Engineer: The target is a PE family protein from Chloroflexota, possibly just one domain of it.

Its sequence is: MGRIYQVDYDQAFALCAEMERVLGEMEEQTAVLGRSIGPLEPRWVPHGAAARAYGETLIQHLRKCVQENRAAVIALRQALNNLKALEEEQARRMRSRRAH

The starting design, an 86-residue minibinder, is: SKEQEAMFEELSGEQGKAMKKAVAKARGEDDEDETDEEKKEKLKKLKKQLKEAEAEAEAEGGKNVFINLIILLIKLAILIIKLLAA

Structure prediction before any mutation:
Amino acid sequence: MGRIYQVDYDQAFALCAEMERVLGEMEEQTAVLGRSIGPLEPRWVPHGAAARAYGETLIQHLRKCVQENRAAVIALRQALNNLKALEEEQARRMRSRRAH
Amino acid sequence: SKEQEAMFEELSGEQGKAMKKAVAKARGEDDEDETDEEKKEKLKKLKKQLKEAEAEAEAEGGKNVFINLIILLIKLAILIIKLLAA
Repeated sequence: MGRIYQVDYDQAFALCAEMERVLGEMEEQTAVLGRSIGPLEPRWVPHGAAARAYGETLIQHLRKCVQENRAAVIALRQALNNLKALEEEQARRMRSRRAH
Repeated sequence: SKEQEAMFEELSGEQGKAMKKAVAKARGEDDEDETDEEKKEKLKKLKKQLKEAEAEAEAEGGKNVFINLIILLIKLAILIIKLLAA
């Protein structure tokens, strides 16, 4: 019949890879925003200092968000790899008990 | 723009909490207090928010970096909930 537990490692790693792709796009848009803040548009010149301060705060929040999510994806990949390795070790132990 | 700031801060905070739950689940800590129905309701809300944000981006020609970032945050939140449901 089926196994007692099934973890769909392929789906979980695929979701991790998609998250990494989204995080990469967020980093790219953050870089675009950072380059745009340097040369301010004329329509916000009267508030250039305030607009720059707002943009810098947003960039810091975005970079923090990306950093935290990338660290979490690394932790998720590590946890999934550890679980997969434990399952493989259990399978080897079952096979090796007959090798004697 | 104040409304966009408030939305951005709210999404960032909720995303951080959801990621902590996903890491705890992957470590086998069984920290799930949400039912499958609650996860489905969150997905429905996020997909609605995604459609609204995409419509706004399309209306502005896809050039608004701020709206693009909101869209990406919503997509990331959806992926995290899908991971928790797996």

Where does it sit on the target?

Analyst: The site is helical and largely hydrophobic, formed by target residues between Gln11 and Leu33 and between Tyr54 and Leu80. The binder lays its first and third helices against it. All the structures and binding outcomes here come from computation, not measurement.

Engineer: What happens with arginine in place of Val65, in the binder's third helix?

Analyst: It is predicted to be severely damaging. Valine rests against the target's Gln29, Val32 and Leu33, whereas the arginine variant has no reliable placement. A long, charged side chain probably suits this mostly nonpolar patch poorly. The starting design remains the current lead.

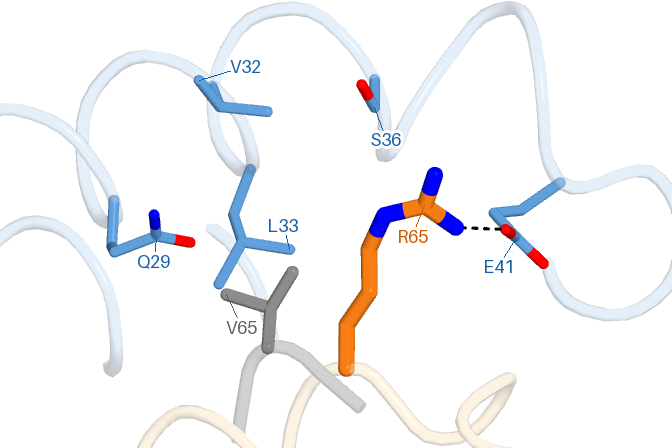
Arginine (orange) in place of Val65 (gray), with target residues in blue, including Gln29, Val32 and Leu33. Here and below, any dashes link polar atoms that lie close in one sampled model; the discussion ignores those that don't recur across predictions.

Engineer: And phenylalanine in place of Leu83, near the end of that helix?

Analyst: That is predicted to be beneficial, and it becomes the current lead. Leucine touches the target's Ala12, Leu15 and Leu76. Phenylalanine keeps those partners and adds Met19 and Leu80, suggesting that the ring fills a hydrophobic hollow more completely. Elsewhere, binder Ile80 gains contact with target Met19, while binder Leu76 loses target Val22.

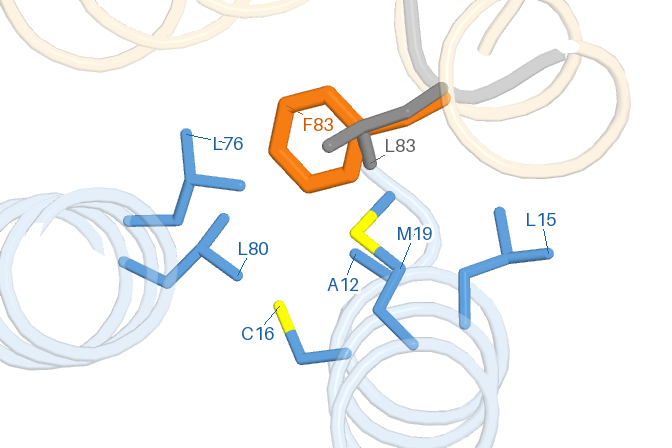
Phenylalanine in place of Leu83, with target Ala12, Leu15, Met19, Leu76 and Leu80.

Engineer: What about phenylalanine in place of Arg27, in the first helix?

Analyst: The variant is less likely to bind, by the model, so arginine stays. Arginine only grazes target Ala75 and Ala79, and phenylalanine finds no lasting partner. The binder also shifts: its Gln15 loses a hydrogen bond to target Asn69, and its Lys75 approaches the like-charged target Arg21. That rearrangement may outweigh the new packing gained by binder Leu76.

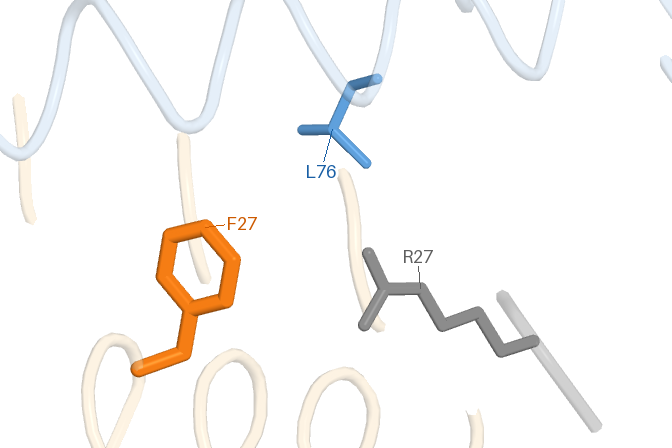
Phenylalanine in place of Arg27, with target Leu76 and the old binder overlaid on the new pose.

Engineer: How does proline in place of Val65 fare?

Analyst: It is predicted to be tolerated, with no gain, so valine is kept. Proline holds on to target Val32 and Leu33 but not Gln29, and binder Leu69 picks up target Met26. Proline often disrupts helices, but it is compact and nonpolar, and is probably accommodated because this position lies near the helix's start.

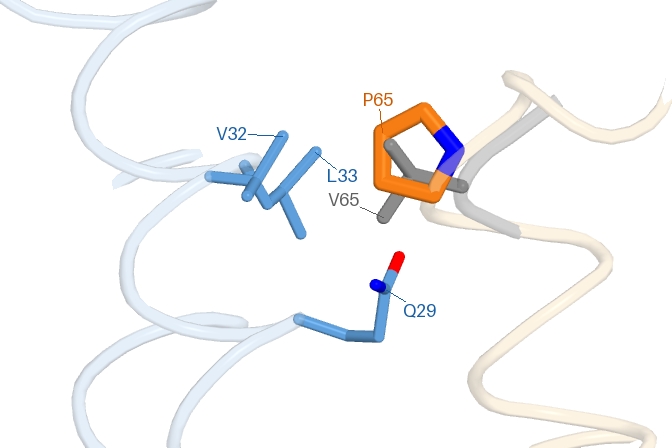
Proline in place of Val65, with target Gln29, Val32 and Leu33.

Engineer: This round puts alanine in place of Lys75, in the third helix. What follows?

Analyst: The mutation is predicted to be strongly deleterious and is dropped. Lysine only brushes target Val22, yet with alanine the model cannot place the binder with confidence. So light a contact does not explain so large an effect.

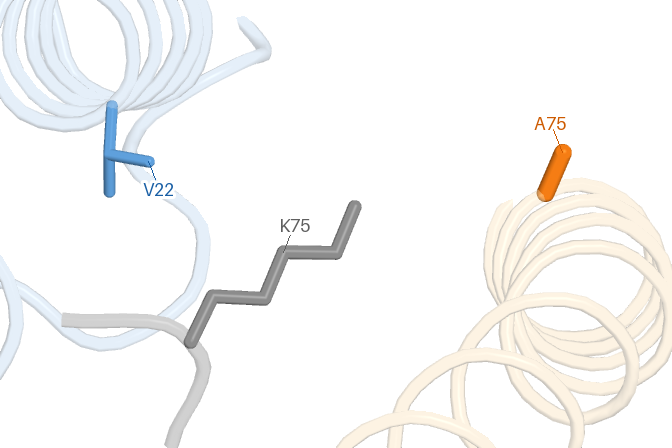
Alanine in place of Lys75, overlaid on the earlier design's pose, with target Val22.

Engineer: And alanine in place of Phe83?

Analyst: By the model, that design is far less likely to bind. The ring's broad contact with target Ala12, Leu15, Met19, Leu76 and Leu80 shrinks to a faint touch on Leu15 and Met19. New contact between binder Val23 and target Ala75 does not compensate. The order of alanine, leucine and phenylalanine suggests that hydrophobic bulk matters here, and Phe83 stays.

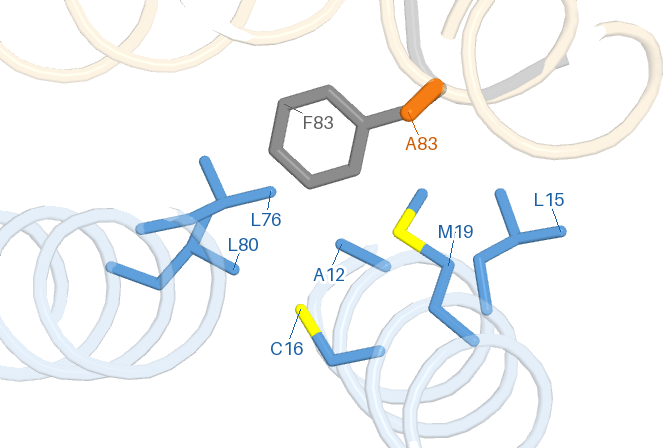
Alanine in place of Phe83, with target Ala12, Leu15, Met19, Leu76 and Leu80.

Engineer: What does methionine in place of Ser12 do, in the first helix?

Analyst: It is predicted to be advantageous. Serine has no consistent partner, whereas methionine reaches the target's His61 and Cys65. Its longer, flexible, nonpolar side chain plausibly bridges a gap that serine cannot. The current lead now carries Met12 and Phe83.

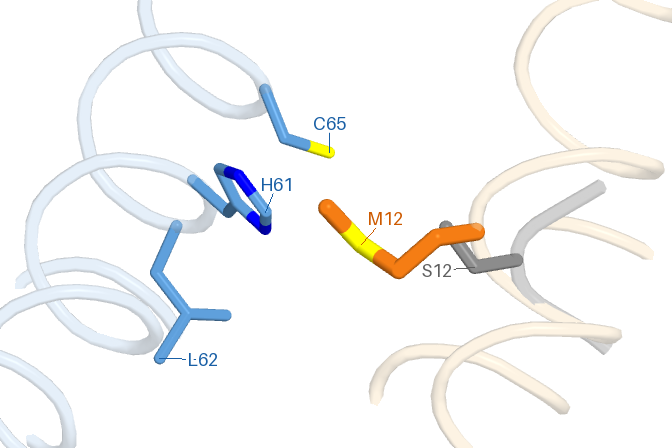
Methionine in place of Ser12, with target His61, Leu62 and Cys65.

Engineer: How about leucine in place of Phe66, early in the third helix?

Analyst: That is predicted to be neutral. Phenylalanine lies against target Leu58, which the smaller leucine only just reaches. Close packing by the ring seems dispensable, at least with another hydrophobic residue in its place. The current lead is unchanged.

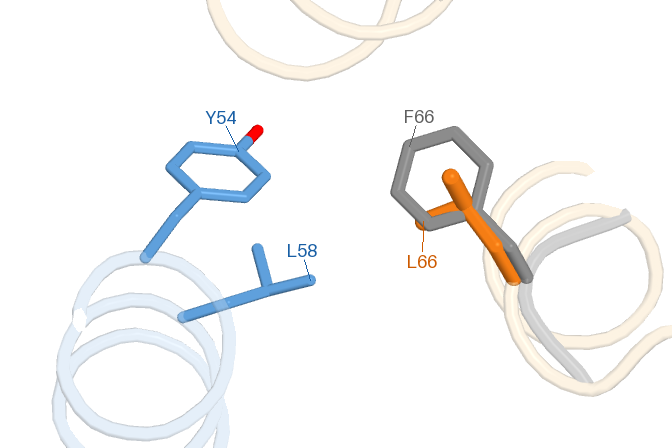
Leucine in place of Phe66, with target Tyr54 and Leu58.

Engineer: And leucine in place of Ala86, at the binder's C-terminus?

Analyst: This variant is more likely to bind, by the model. Alanine makes no persistent contact, while leucine settles against target Gln11, Ala12 and Leu15. It appears to extend the hydrophobic patch around binder Phe83, although binder Phe8 loses touch with target Leu62. Leu86 joins the current lead.

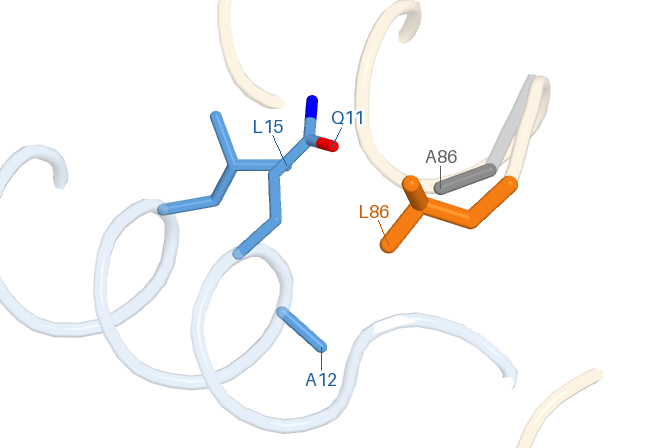
Leucine in place of Ala86, with target Gln11, Ala12 and Leu15.

Engineer: What comes of aspartate in place of Thr35, in a binder loop?

Analyst: It is predicted to be neutral and is not carried forward. Neither residue engages the target, which probably explains why the added charge matters little. Binder Phe8 regains target Leu62, without evident benefit.

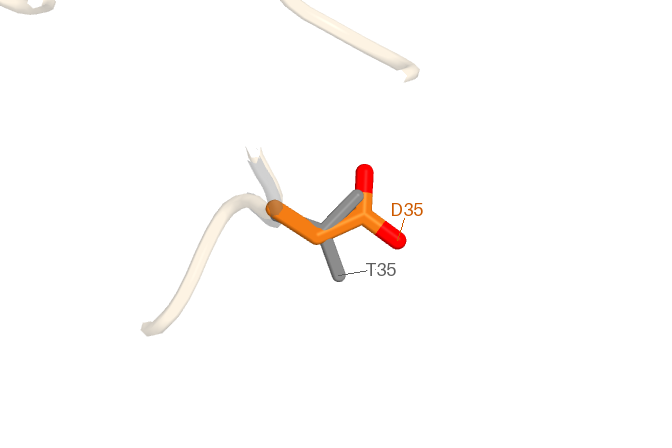
Aspartate in place of Thr35, with no target residue near enough to be drawn.

Engineer: And serine in place of Ala26, in the first helix?

Analyst: The model finds it about equally likely to bind, so alanine stays. Both side chains skim target Leu76 and Ala79, serine also skims the target's Leu83, and binder Phe8 again meets target Leu62. This fringe position seems to accept either small residue.

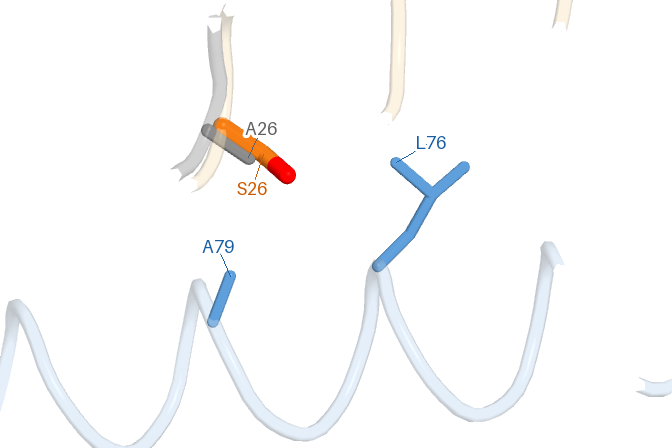
Serine in place of Ala26, with target Leu76 and Ala79.

Engineer: What is the prediction for lysine in place of Asn68, in the third helix?

Analyst: It is predicted to be highly damaging. Asparagine both lies against target Gln29 and hydrogen-bonds to it, while the lysine variant yields no dependable pose. A short amide can donate and accept hydrogen bonds, and a longer, charged donor may be unable to reproduce that fit. Asn68 is retained.

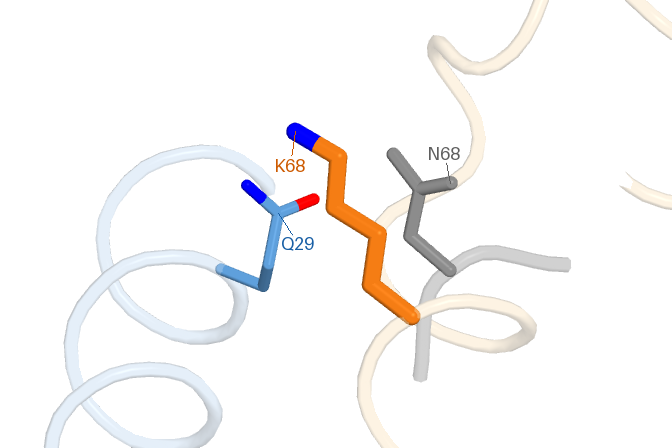
Lysine in place of Asn68, overlaid on the earlier design's pose, with target Gln29.

Engineer: How does methionine in place of the binder's Leu76 compare?

Analyst: It is predicted to be tolerated, but is not adopted. From the third helix, leucine contacts target Met19, and methionine adds Val22 and Leu23. The binder's own Met19 also meets target Met19, but binder Gln15 trades its hydrogen bond to target Asn69 for simple packing. These gains and losses may cancel.

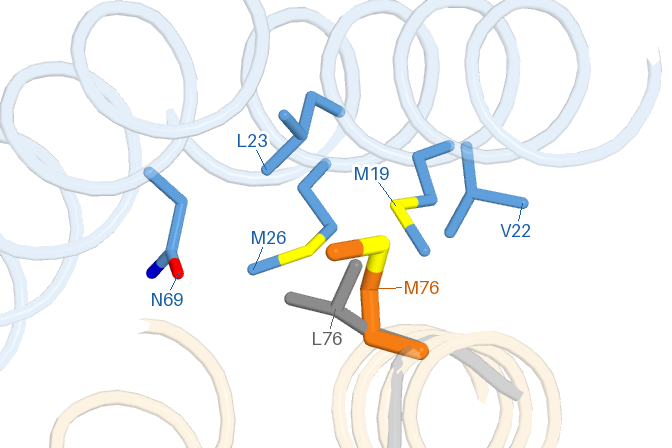
Methionine in place of binder Leu76, with target Met19, Val22, Leu23 and Asn69.

Engineer: And tryptophan in place of Ile80, a turn further along?

Analyst: That is predicted to be neutral, so isoleucine stays. Isoleucine makes only glancing contact with target Met19 and Asn69. Tryptophan presses against target Met19, Ala72, Val73 and Leu76 and hydrogen-bonds to Asn69. However, binder Val23 loses target Leu76 and binder Phe83 loses target Met19, so the large ring may mostly take over surface its neighbours already cover.

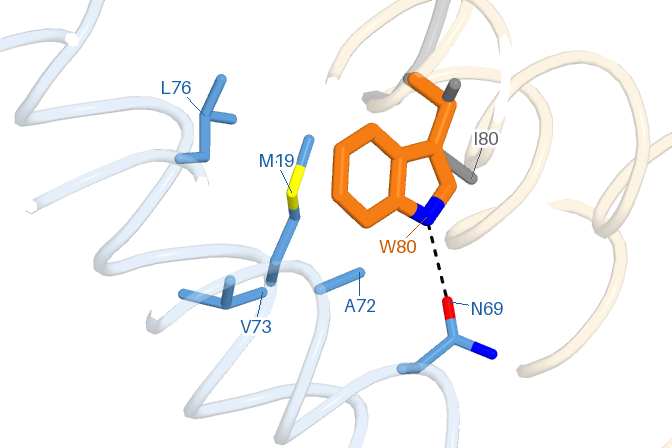
Tryptophan in place of Ile80, with target Met19, Asn69, Ala72, Val73 and Leu76.

Engineer: This round has arginine in place of Gln15, in the first helix. How does it fare?

Analyst: It is predicted to be deleterious, and glutamine is kept. Glutamine hydrogen-bonds to target Asn69, whereas arginine lies along Cys65 and Asn69 without that bond. Exchanging a matched amide for a charge is a plausible cost, even though binder Phe8 recovers target Leu62.

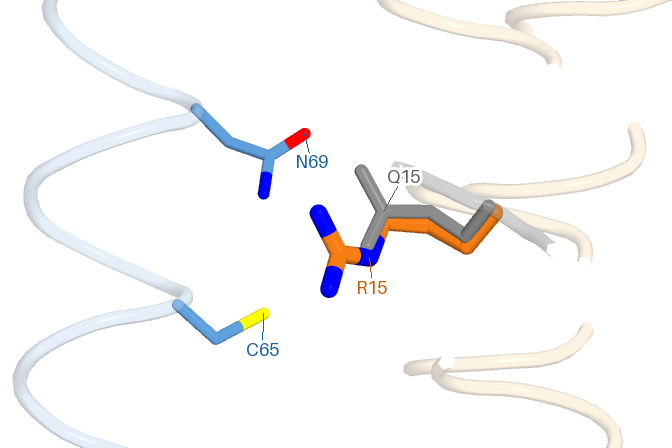
Arginine in place of Gln15, with target Cys65 and Asn69.

Engineer: What about tyrosine in place of Glu5, early in that helix?

Analyst: By the model, binding is about as likely as before. Glutamate already leans on target Tyr54, and tyrosine adds Leu58. Extra contact at this edge of the site apparently brings little, and the current lead keeps Glu5.

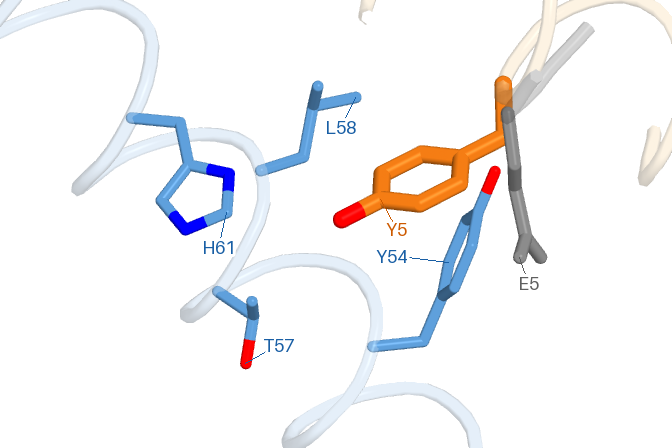
Tyrosine in place of Glu5, with target Tyr54, Thr57, Leu58 and His61.

Engineer: And tyrosine in place of Leu86?

Analyst: That mutation is predicted to be damaging, so leucine remains. Tyrosine keeps target Gln11 but gives up Ala12 and Leu15 for Val7 and Asp8, hydrogen-bonding to the backbone of Asp8. Leucine's nonpolar fit seems worth more than those additions and the restored contact of binder Phe8 with target Leu62.

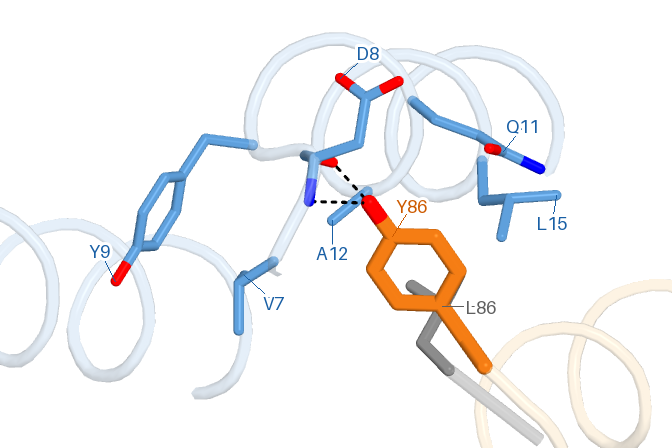
Tyrosine in place of Leu86, with target Val7, Asp8, Gln11, Ala12 and Leu15.

Engineer: What happens with valine in place of Arg27?

Analyst: It is predicted to be tolerated, without displacing the current lead. Arginine lightly touches target Ala75 and Ala79, and valine only Ala79. The charge therefore seems unnecessary, and phenylalanine's poorer result here may reflect its rigid bulk.

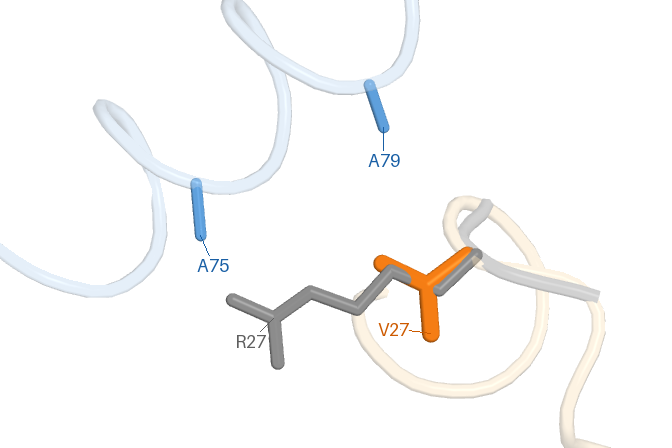
Valine in place of Arg27, with target Ala75 and Ala79.

Engineer: Which design comes out best overall?

Analyst: The one with methionine in place of Ser12, phenylalanine in place of Leu83 and leucine in place of Ala86. By the model, it is far more likely to bind than the start, and its interface is predicted with confidence.

Its sequence is: SKEQEAMFEELMGEQGKAMKKAVAKARGEDDEDETDEEKKEKLKKLKKQLKEAEAEAEAEGGKNVFINLIILLIKLAILIIKFLAL

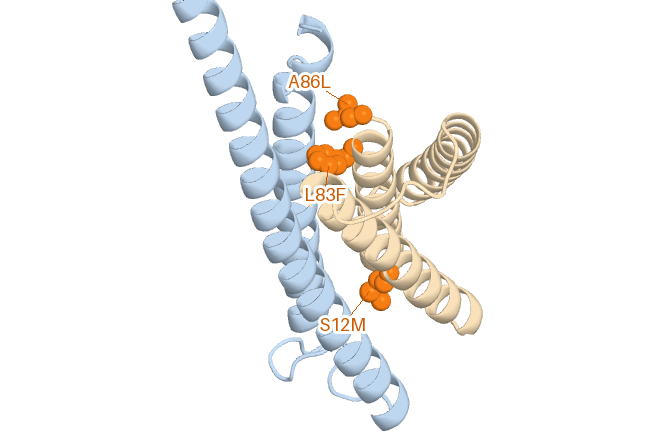
The whole final complex, with the target pale blue, the binder pale orange and the changed side chains Met12, Phe83 and Leu86 as orange spheres.

Engineer: So what does this target want from a binder?

Analyst: The predictions favor a long hydrophobic face spread over two helices. On the binder, that means a bulky nonpolar residue such as phenylalanine at 83, against target Leu15, Met19, Leu76 and Leu80. It also means leucine at 86 for target Ala12 and Leu15, methionine at 12 to reach target His61, and a compact nonpolar residue at 65 for target Val32 and Leu33. Binder Phe8, Met19, Val23 and Phe66, with leucines 69, 72, 73, 76 and 79, fill out the face, though most of these are never varied.

The predictions also favor keeping the binder's amides, Gln15 for target Asn69 and Asn68 for target Gln29, along with its Lys75, whose role is unexplained. On the binder, they argue against arginine at 15 or 65, lysine at 68, alanine at 75 or 83, phenylalanine at 27 and tyrosine at 86. Added contact alone is not enough: larger side chains appear to help most where they reach uncovered nonpolar surface while leaving neighbouring packing and hydrogen bonds largely intact.